# An antibody Fv against an Aspergillus inhibitor I9 domain-containing protein

Target sequence: MKSLPTLFLGCLSLSFANPIVVTYPKDTPPSVLENAMKSVIDAGGRITHRFQLINGFSADAPESAVQQISVQSAKYNPTIENDLPVSIQ

Starting Fv, numbered sequentially along each chain: VH: QVQLEQSGAEVKKPGSSVKVSCKASGPIRGLTVFSWVRQAPGQGLEWMGRILPNHGVTNYAQKFQGRVTFTADKSTATSYMELRSLKSEDTAVYYCARHPGILTYVGMDVWGLGTTVTVSS VL: DIVMTQSPLSLPVIPGEPASISCRSSQSLVLPLGHNTLDWYLQKPGQSPQLLIYLVSKRFSGVPDRFSGSGSGTDFTLTISRVEAEDVGVYYCLQDDIDSPATFGGGTKLEIK

All structures and binding outcomes described here were computed, not measured.

## The heavy-chain and light-chain loops

On a first look, heavy-chain Val57Met/light-chain His35Phe seemed to hurt predicted binding. Val57 had rested against target Ile54, while His35 had no lasting contact. The variant could not be placed reliably on the target, so neither swap could be singled out.

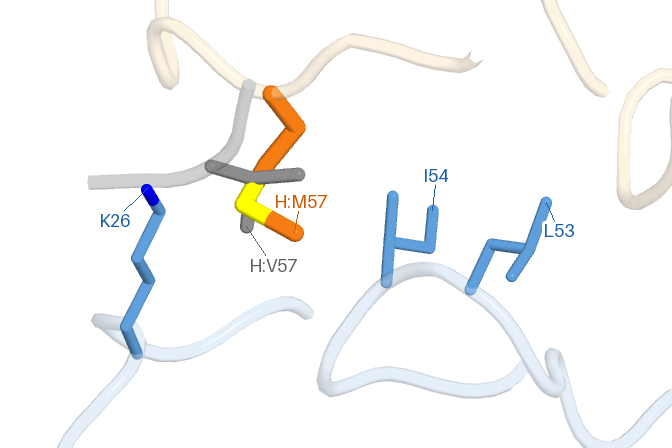
Heavy-chain Val57Met is shown with target Lys26, Leu53 and Ile54, with the old side chain gray, the new one orange and the target's residues blue. Each close-up shows one of several predicted models, with close polar atoms joined by dashes; only those that persist from model to model count as bonds in the text.

Heavy-chain Ile102Leu/Leu103Tyr amounted to little change in predicted binding. Both original residues had touched target Val21 and hydrogen-bonded through their backbones to target Glu81. Leu102 now met target Ile54, and Tyr103 only grazed the surface. New contacts, including a hydrogen bond from heavy-chain Tyr105 to target His49, may have compensated. The starting design was retained.

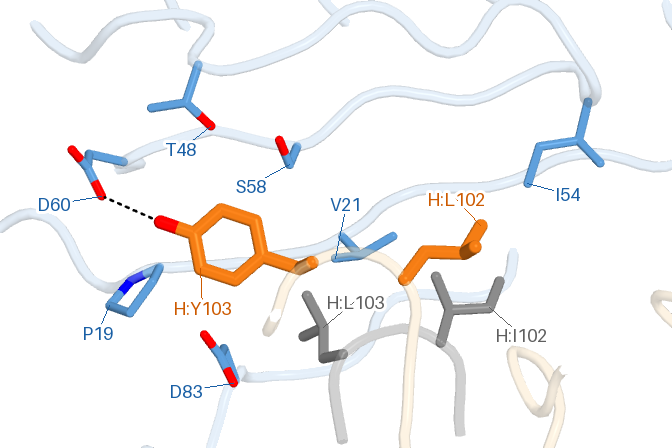
Heavy-chain Ile102Leu/Leu103Tyr is shown with target Val21, Ile54, Ser58 and Asp83.

For heavy-chain Asn54Ser/light-chain His35Val/light-chain Asp99Phe, the predicted change in binding was a decrease. No dependable complex emerged. Of the replaced residues, only Asp99 had been well engaged, hydrogen-bonding to the backbone of target Gln52, Leu53 and Ile54. A phenyl ring cannot make those bonds, a plausible but unisolated cause.

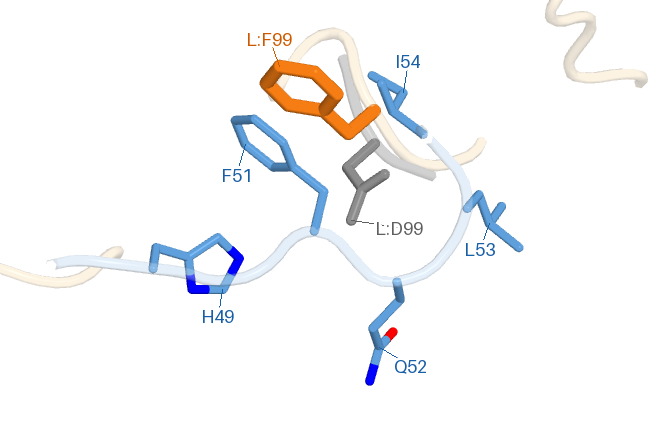
Light-chain Asp99Phe is laid onto the earlier pose beside target His49 and Phe51 through Ile54.

Once heavy-chain Leu52Tyr/light-chain Leu31Pro was in the sequence, predicted affinity was much higher. Tyr52 lay against target Ile54, as leucine had, and neither residue at light-chain position 31 made a steady contact. The binder shifted, bringing heavy-chain His55 onto target Ile54 and moving heavy-chain Leu103 from target Ile20 and Glu81 to Phe51. The larger ring or the stiffer proline may have reseated the loops. Both swaps were carried forward.

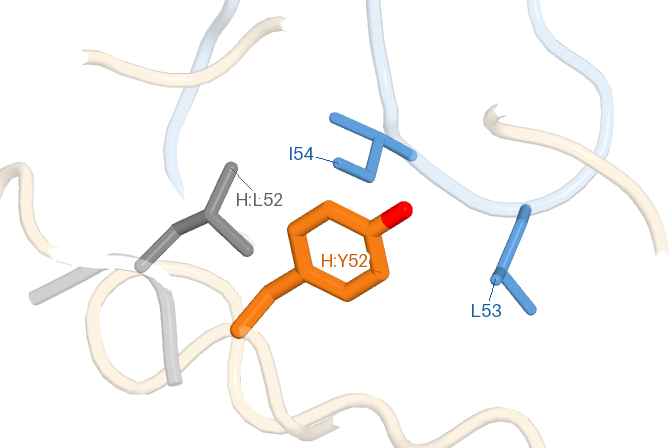
Heavy-chain Leu52Tyr is shown with target Leu53 and Ile54.

The next variant carried heavy-chain His55Leu/heavy-chain Thr104Ser/light-chain Asp96Asn, and modelled binding improved. Leu55 gave up histidine's hydrogen bond to target Thr23, stayed against target Thr23 and Ile54, and formed a backbone hydrogen bond with target Lys26. Unlike the threonine before it, Ser104 hydrogen-bonded to target Glu81 and touched target Pro85. Position 96 remained unengaged in the shifted pose. Either nonpolar packing or the new bonds could have helped, and all three swaps entered the best design so far.

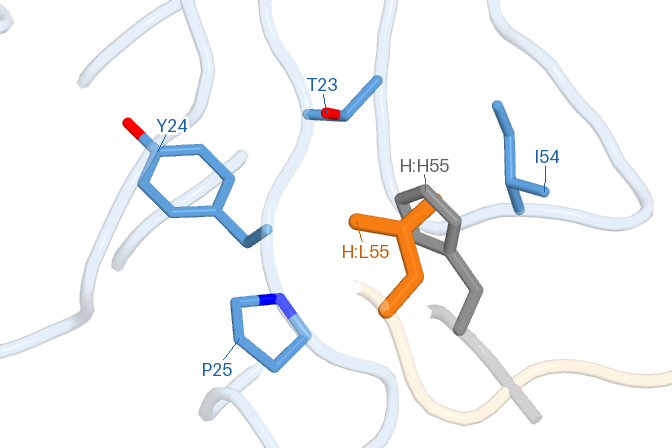
Heavy-chain His55Leu is shown with target Thr23, Tyr24, Pro25 and Ile54.

## The interface rim and heavy-chain CDR3

Light-chain Asn36Thr appeared to hurt predicted binding badly. Neither side chain held a steady target contact, but the pose moved. Heavy-chain Leu31 and Ser104 lost their respective packing and hydrogen bond with target Glu81, and heavy-chain Ile102 left target Phe51. Asn36 may therefore have supported the loop arrangement indirectly.

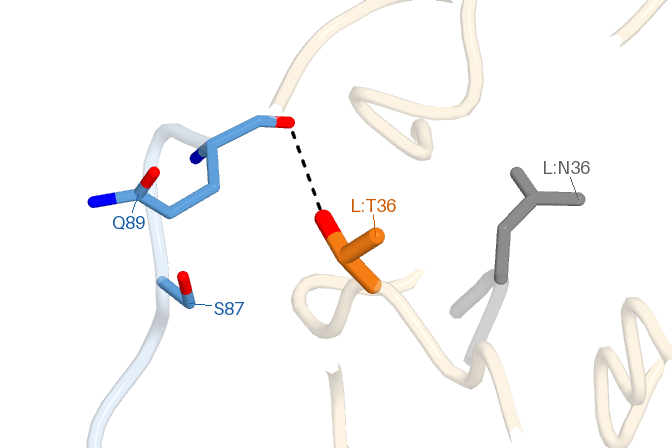
Light-chain Asn36Thr is shown with target Ser87 and Gln89, with the old binder laid onto the new pose.

Heavy-chain Leu55Trp/light-chain Phe60Tyr counted as a loss for predicted binding. Trp55 kept the packing with target Thr23 and Ile54 and hydrogen-bonded to the backbone of target Tyr24, while position 60 stayed unengaged. However, the backbone bond to target Lys26 disappeared, and heavy-chain Leu31 came away from target Thr23, Thr79 and Glu81. The bulky indole may have displaced the binder.

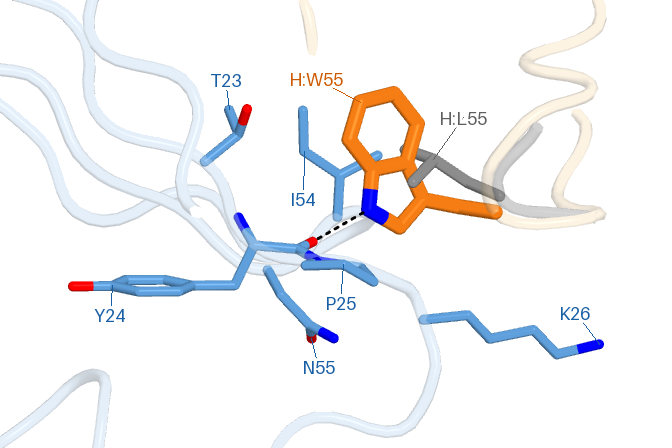
Heavy-chain Leu55Trp is shown with target Thr23 through Lys26 and Ile54, with the old binder laid onto the new pose.

For heavy-chain Gly101Arg, the computed change in binding was a large decrease. Glycine had only brushed target Glu81, and arginine formed no salt bridge despite its complementary charge. Heavy-chain Ile102 lost target Phe51, and hydrogen bonds from heavy-chain Ser104 to target Glu81 and light-chain Asp99 to target His49 broke. The loop may have needed glycine's small size or flexibility.

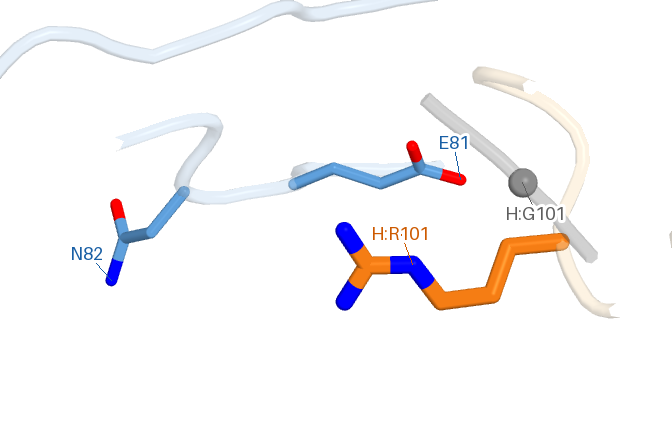
Heavy-chain Gly101Arg is shown with target Glu81 and Asn82, with the old binder laid onto the new pose.

With heavy-chain Ile102Leu introduced alone, expected affinity was lower. Leucine kept the contact with target Val21 and the backbone bond to target Glu81 but missed target Phe51, and heavy-chain Ser104 lost its hydrogen bond. Isoleucine's branching probably fitted this nonpolar patch better. Leucine had also missed Phe51 in the earlier neutral pair, where other contacts may have masked the cost.

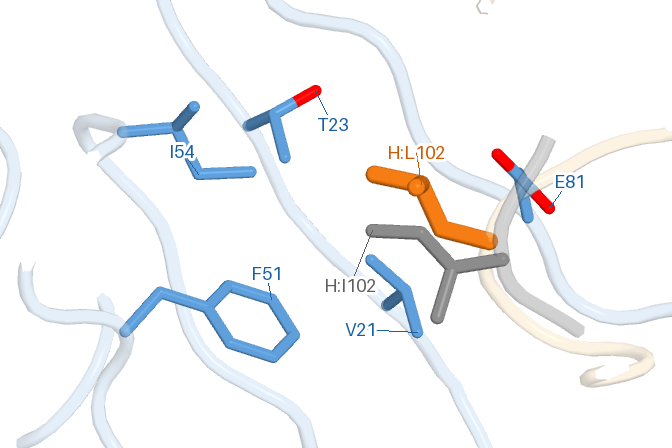
Heavy-chain Ile102Leu is shown with target Val21, Phe51 and Glu81.

## Around the target's Phe51–Ile54 loop

When heavy-chain Val57Thr was examined, predicted binding improved. Valine had touched target Leu53 and Ile54, whereas threonine touched only Ile54 and added no hydrogen bond to the target, so the contacts did not explain the gain. A similar shape with a hydroxyl may have suited a partly exposed site. The swap joined the best design so far.

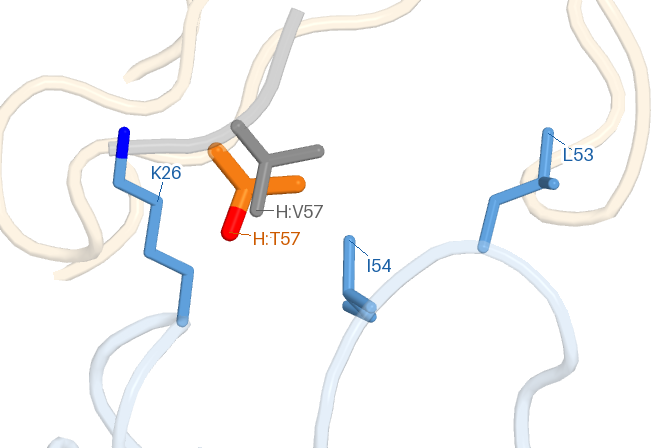
Heavy-chain Val57Thr is shown with target Lys26, Leu53 and Ile54.

Heavy-chain Asn59Ser seemed to weaken modelled binding greatly. Asparagine had packed against target Leu53, which the shorter serine scarcely reached. Heavy-chain Thr57 switched from target Ile54 to Leu53, and light-chain Asp99 traded its bond to target His49 for one to the Leu53 backbone. Asparagine's length apparently helped keep these neighbors in place.

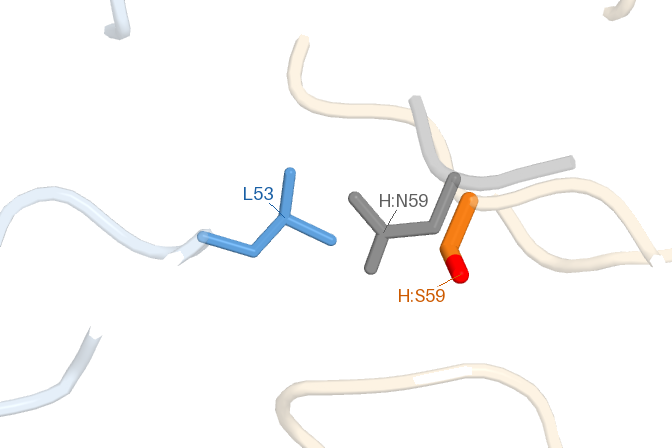
Heavy-chain Asn59Ser is shown with target Leu53.

Heavy-chain Leu31Arg/light-chain His35Phe represented a large loss for predicted binding. Leu31 had lain across target Thr23, Thr79 and Glu81, but arginine merely skimmed the last two. Phe35 gained contacts with target His49 and Phe51, yet in the shifted pose heavy-chain Ile102 lost target Val21 and Phe51. The new aromatic packing evidently did not offset the losses.

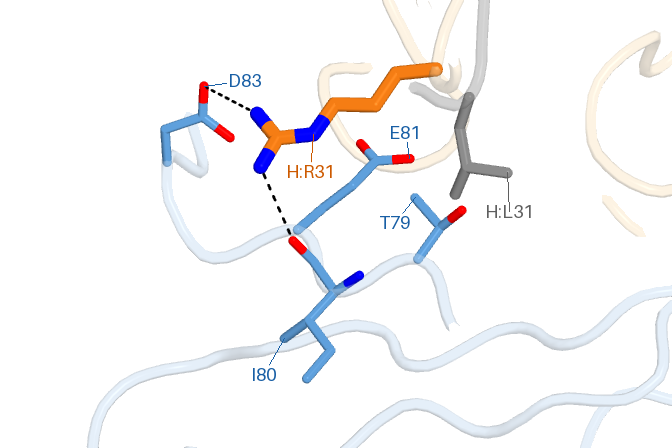
Heavy-chain Leu31Arg is shown with target Thr79 and Glu81, with the old binder laid onto the new pose.

For light-chain Asp99Gly, the predicted change in binding was a steep decrease. Aspartate had hydrogen-bonded to target His49 and the backbone of target Gln52, and without it no reliable pose was found. This single swap suggested that the carboxylate was an anchor, consistent with the earlier variant containing Phe99.

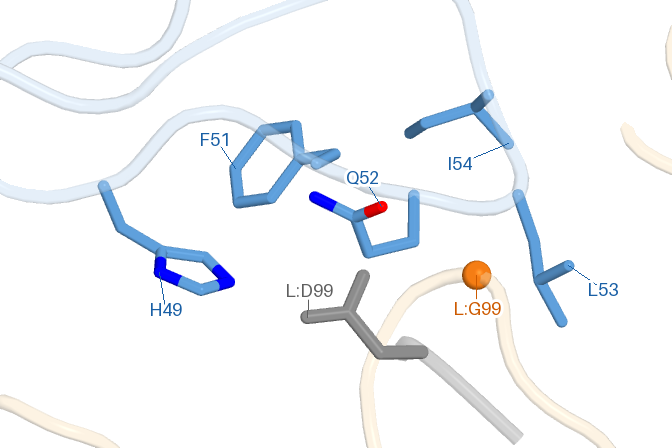
Light-chain Asp99Gly is laid onto the earlier pose beside target His49 and Phe51 through Ile54.

## The heavy-chain loops across the target's strands and loops

Once heavy-chain Leu31Tyr/Gly56Tyr/Ile102Arg was in place, computed affinity was much lower. Tyr31 retained target Thr79 and Glu81 but not Thr23, and Tyr56 reached target Pro25, where glycine had only grazed target Lys26. Arg102 lay against target Glu81, giving up isoleucine's backbone bond and its packing with target Val21 and Phe51. A charge probably suited that nonpolar patch poorly, though any of the swaps could have caused the accompanying shift in pose.

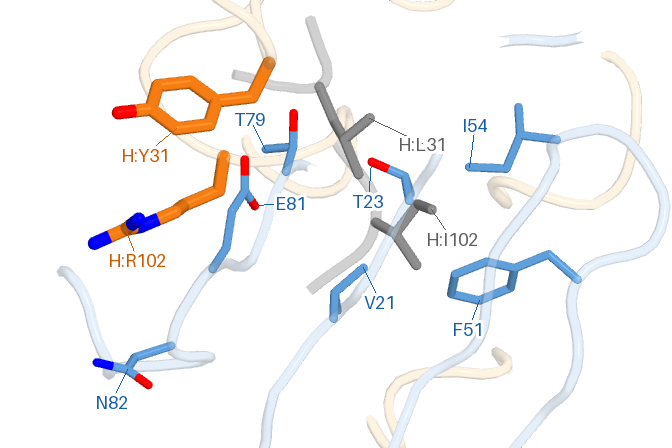
Heavy-chain Leu31Tyr/Ile102Arg is shown with target Val21, Thr23, Phe51, Thr79 and Glu81.

The next variant combined heavy-chain Tyr52Leu/Thr57Leu/Val106Tyr, and predicted binding worsened sharply. Tyr52 and Thr57 had both met target Ile54, while Val106 had no stable contact. Altering both partners of Ile54 may have spoiled the fit, but the pose was too uncertain to show this.

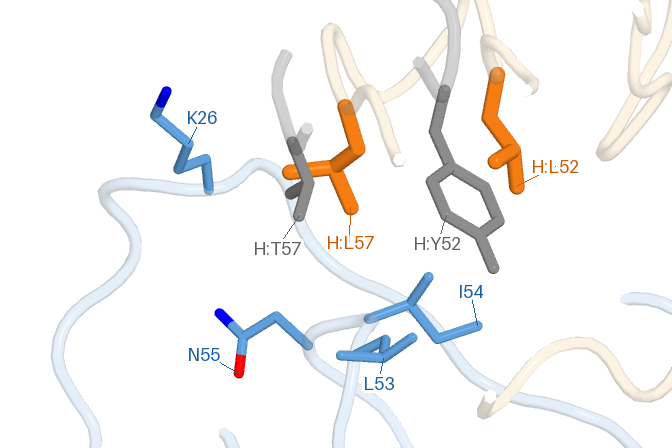
Heavy-chain Tyr52Leu/Thr57Leu is shown with target Lys26, Leu53, Ile54 and Asn55.

Heavy-chain Leu55Thr appeared to hurt predicted binding severely. Leucine had packed against target Thr23, Tyr24 and Ile54 and shared a backbone hydrogen bond with target Lys26. Threonine made only glancing contacts, and heavy-chain Ser104 lost its bond to target Glu81. Together with the tryptophan variant, this suggested a site suited to a medium-sized nonpolar side chain.

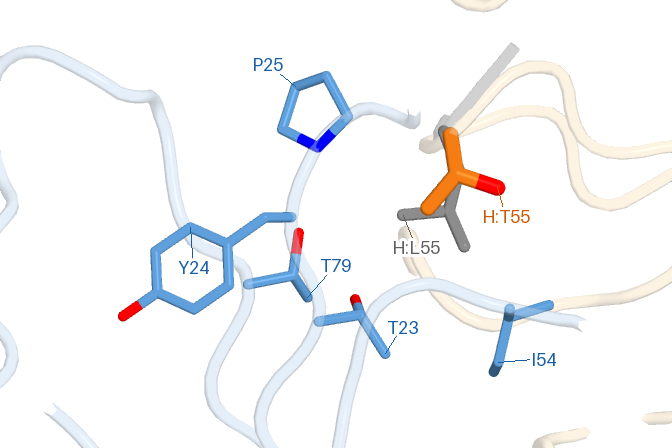
Heavy-chain Leu55Thr is shown with target Thr23, Tyr24, Pro25 and Ile54.

Heavy-chain Leu31Gly/Tyr52Arg/Leu103Gly amounted to a major loss for modelled binding, with no trustworthy pose. Leu103 had covered target Pro19, Ile20, Val21, Glu81 and Asn82, and Leu31 had covered target Thr23, Thr79 and Glu81. The glycines removed both side chains, while arginine replaced an aromatic partner of target Ile54 with a charged one. Each could have contributed.

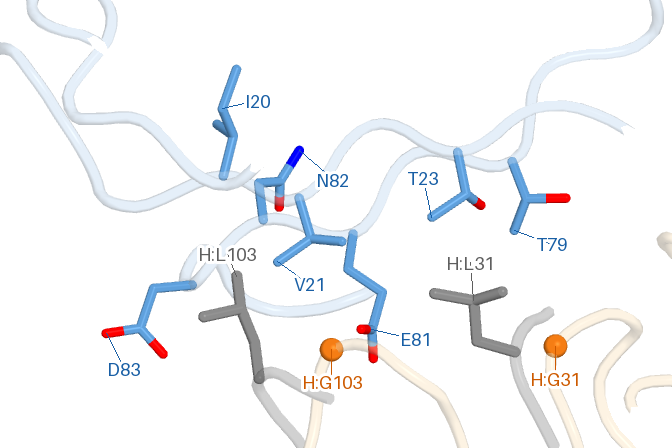
Heavy-chain Leu31Gly/Leu103Gly is laid onto the earlier pose beside target Ile20, Val21, Thr23, Thr79 and Glu81.

For heavy-chain Tyr52Leu/Leu55His/Ser104Thr, which restored three starting residues, the predicted change in binding was a large decrease. Leu52 still touched target Ile54, His55 hydrogen-bonded to target Thr23 and the backbones of Tyr24 and Lys26, and Thr104 bonded to target Glu81. Position 55 did lose Ile54, so nonpolar fit may have mattered more than added hydrogen bonds, although the contacts explained the drop only in part.

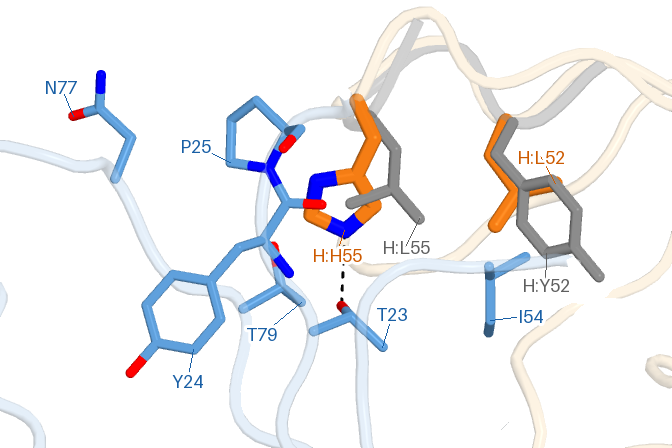
Heavy-chain Tyr52Leu/Leu55His is shown with target Thr23, Tyr24, Pro25 and Ile54.

## The whole interface

The best design overall carried heavy-chain Leu52Tyr/His55Leu/Val57Thr/Thr104Ser and light-chain Leu31Pro/Asp96Asn. It was predicted to bind far better than the starting Fv, and its interface was modelled with confidence.

Final sequence: VH: QVQLEQSGAEVKKPGSSVKVSCKASGPIRGLTVFSWVRQAPGQGLEWMGRIYPNLGTTNYAQKFQGRVTFTADKSTATSYMELRSLKSEDTAVYYCARHPGILSYVGMDVWGLGTTVTVSS VL: DIVMTQSPLSLPVIPGEPASISCRSSQSLVPPLGHNTLDWYLQKPGQSPQLLIYLVSKRFSGVPDRFSGSGSGTDFTLTISRVEAEDVGVYYCLQNDIDSPATFGGGTKLEIK

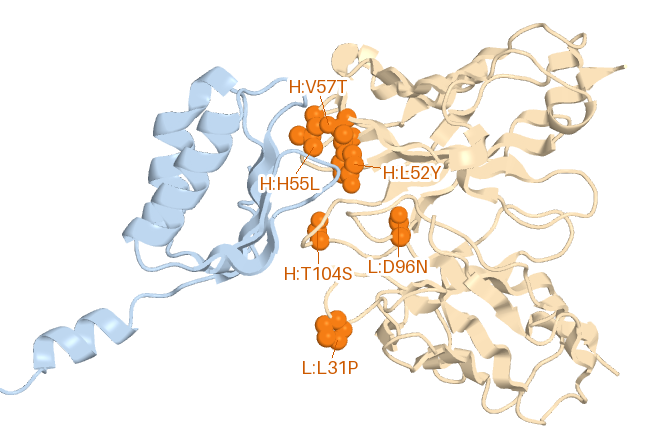
The whole final complex is shown with the target pale blue, the binder pale orange and the side chains that differ from the start as orange spheres.

The predictions favored close, largely nonpolar packing around target Ile54, supplied by heavy-chain Tyr52, Leu55 and Thr57 and light-chain Ile98. Single swaps supported leucine over threonine at heavy-chain position 55, threonine over valine at 57, and asparagine over serine at 59, beside target Leu53. Along the target's strands, the predictions favored aliphatic side chains at heavy-chain positions 31, 102 and 103, particularly Ile102 spanning target Val21 and Phe51.

The favored polar contacts came from light-chain Asp99, bonded to target His49 and the Gln52 backbone, and from heavy-chain Ser104 and the neighboring backbone, bonded to target Glu81. Heavy-chain Gly101 and light-chain Asn36 were worth keeping despite making little or no contact. The predictions argued against removing the light-chain Asp99 carboxylate, shortening heavy-chain residues 55 or 59, or placing arginine near target Glu81. Less certainly, because those swaps came in combinations, they also disfavored bulkier side chains at heavy-chain positions 55 and 57.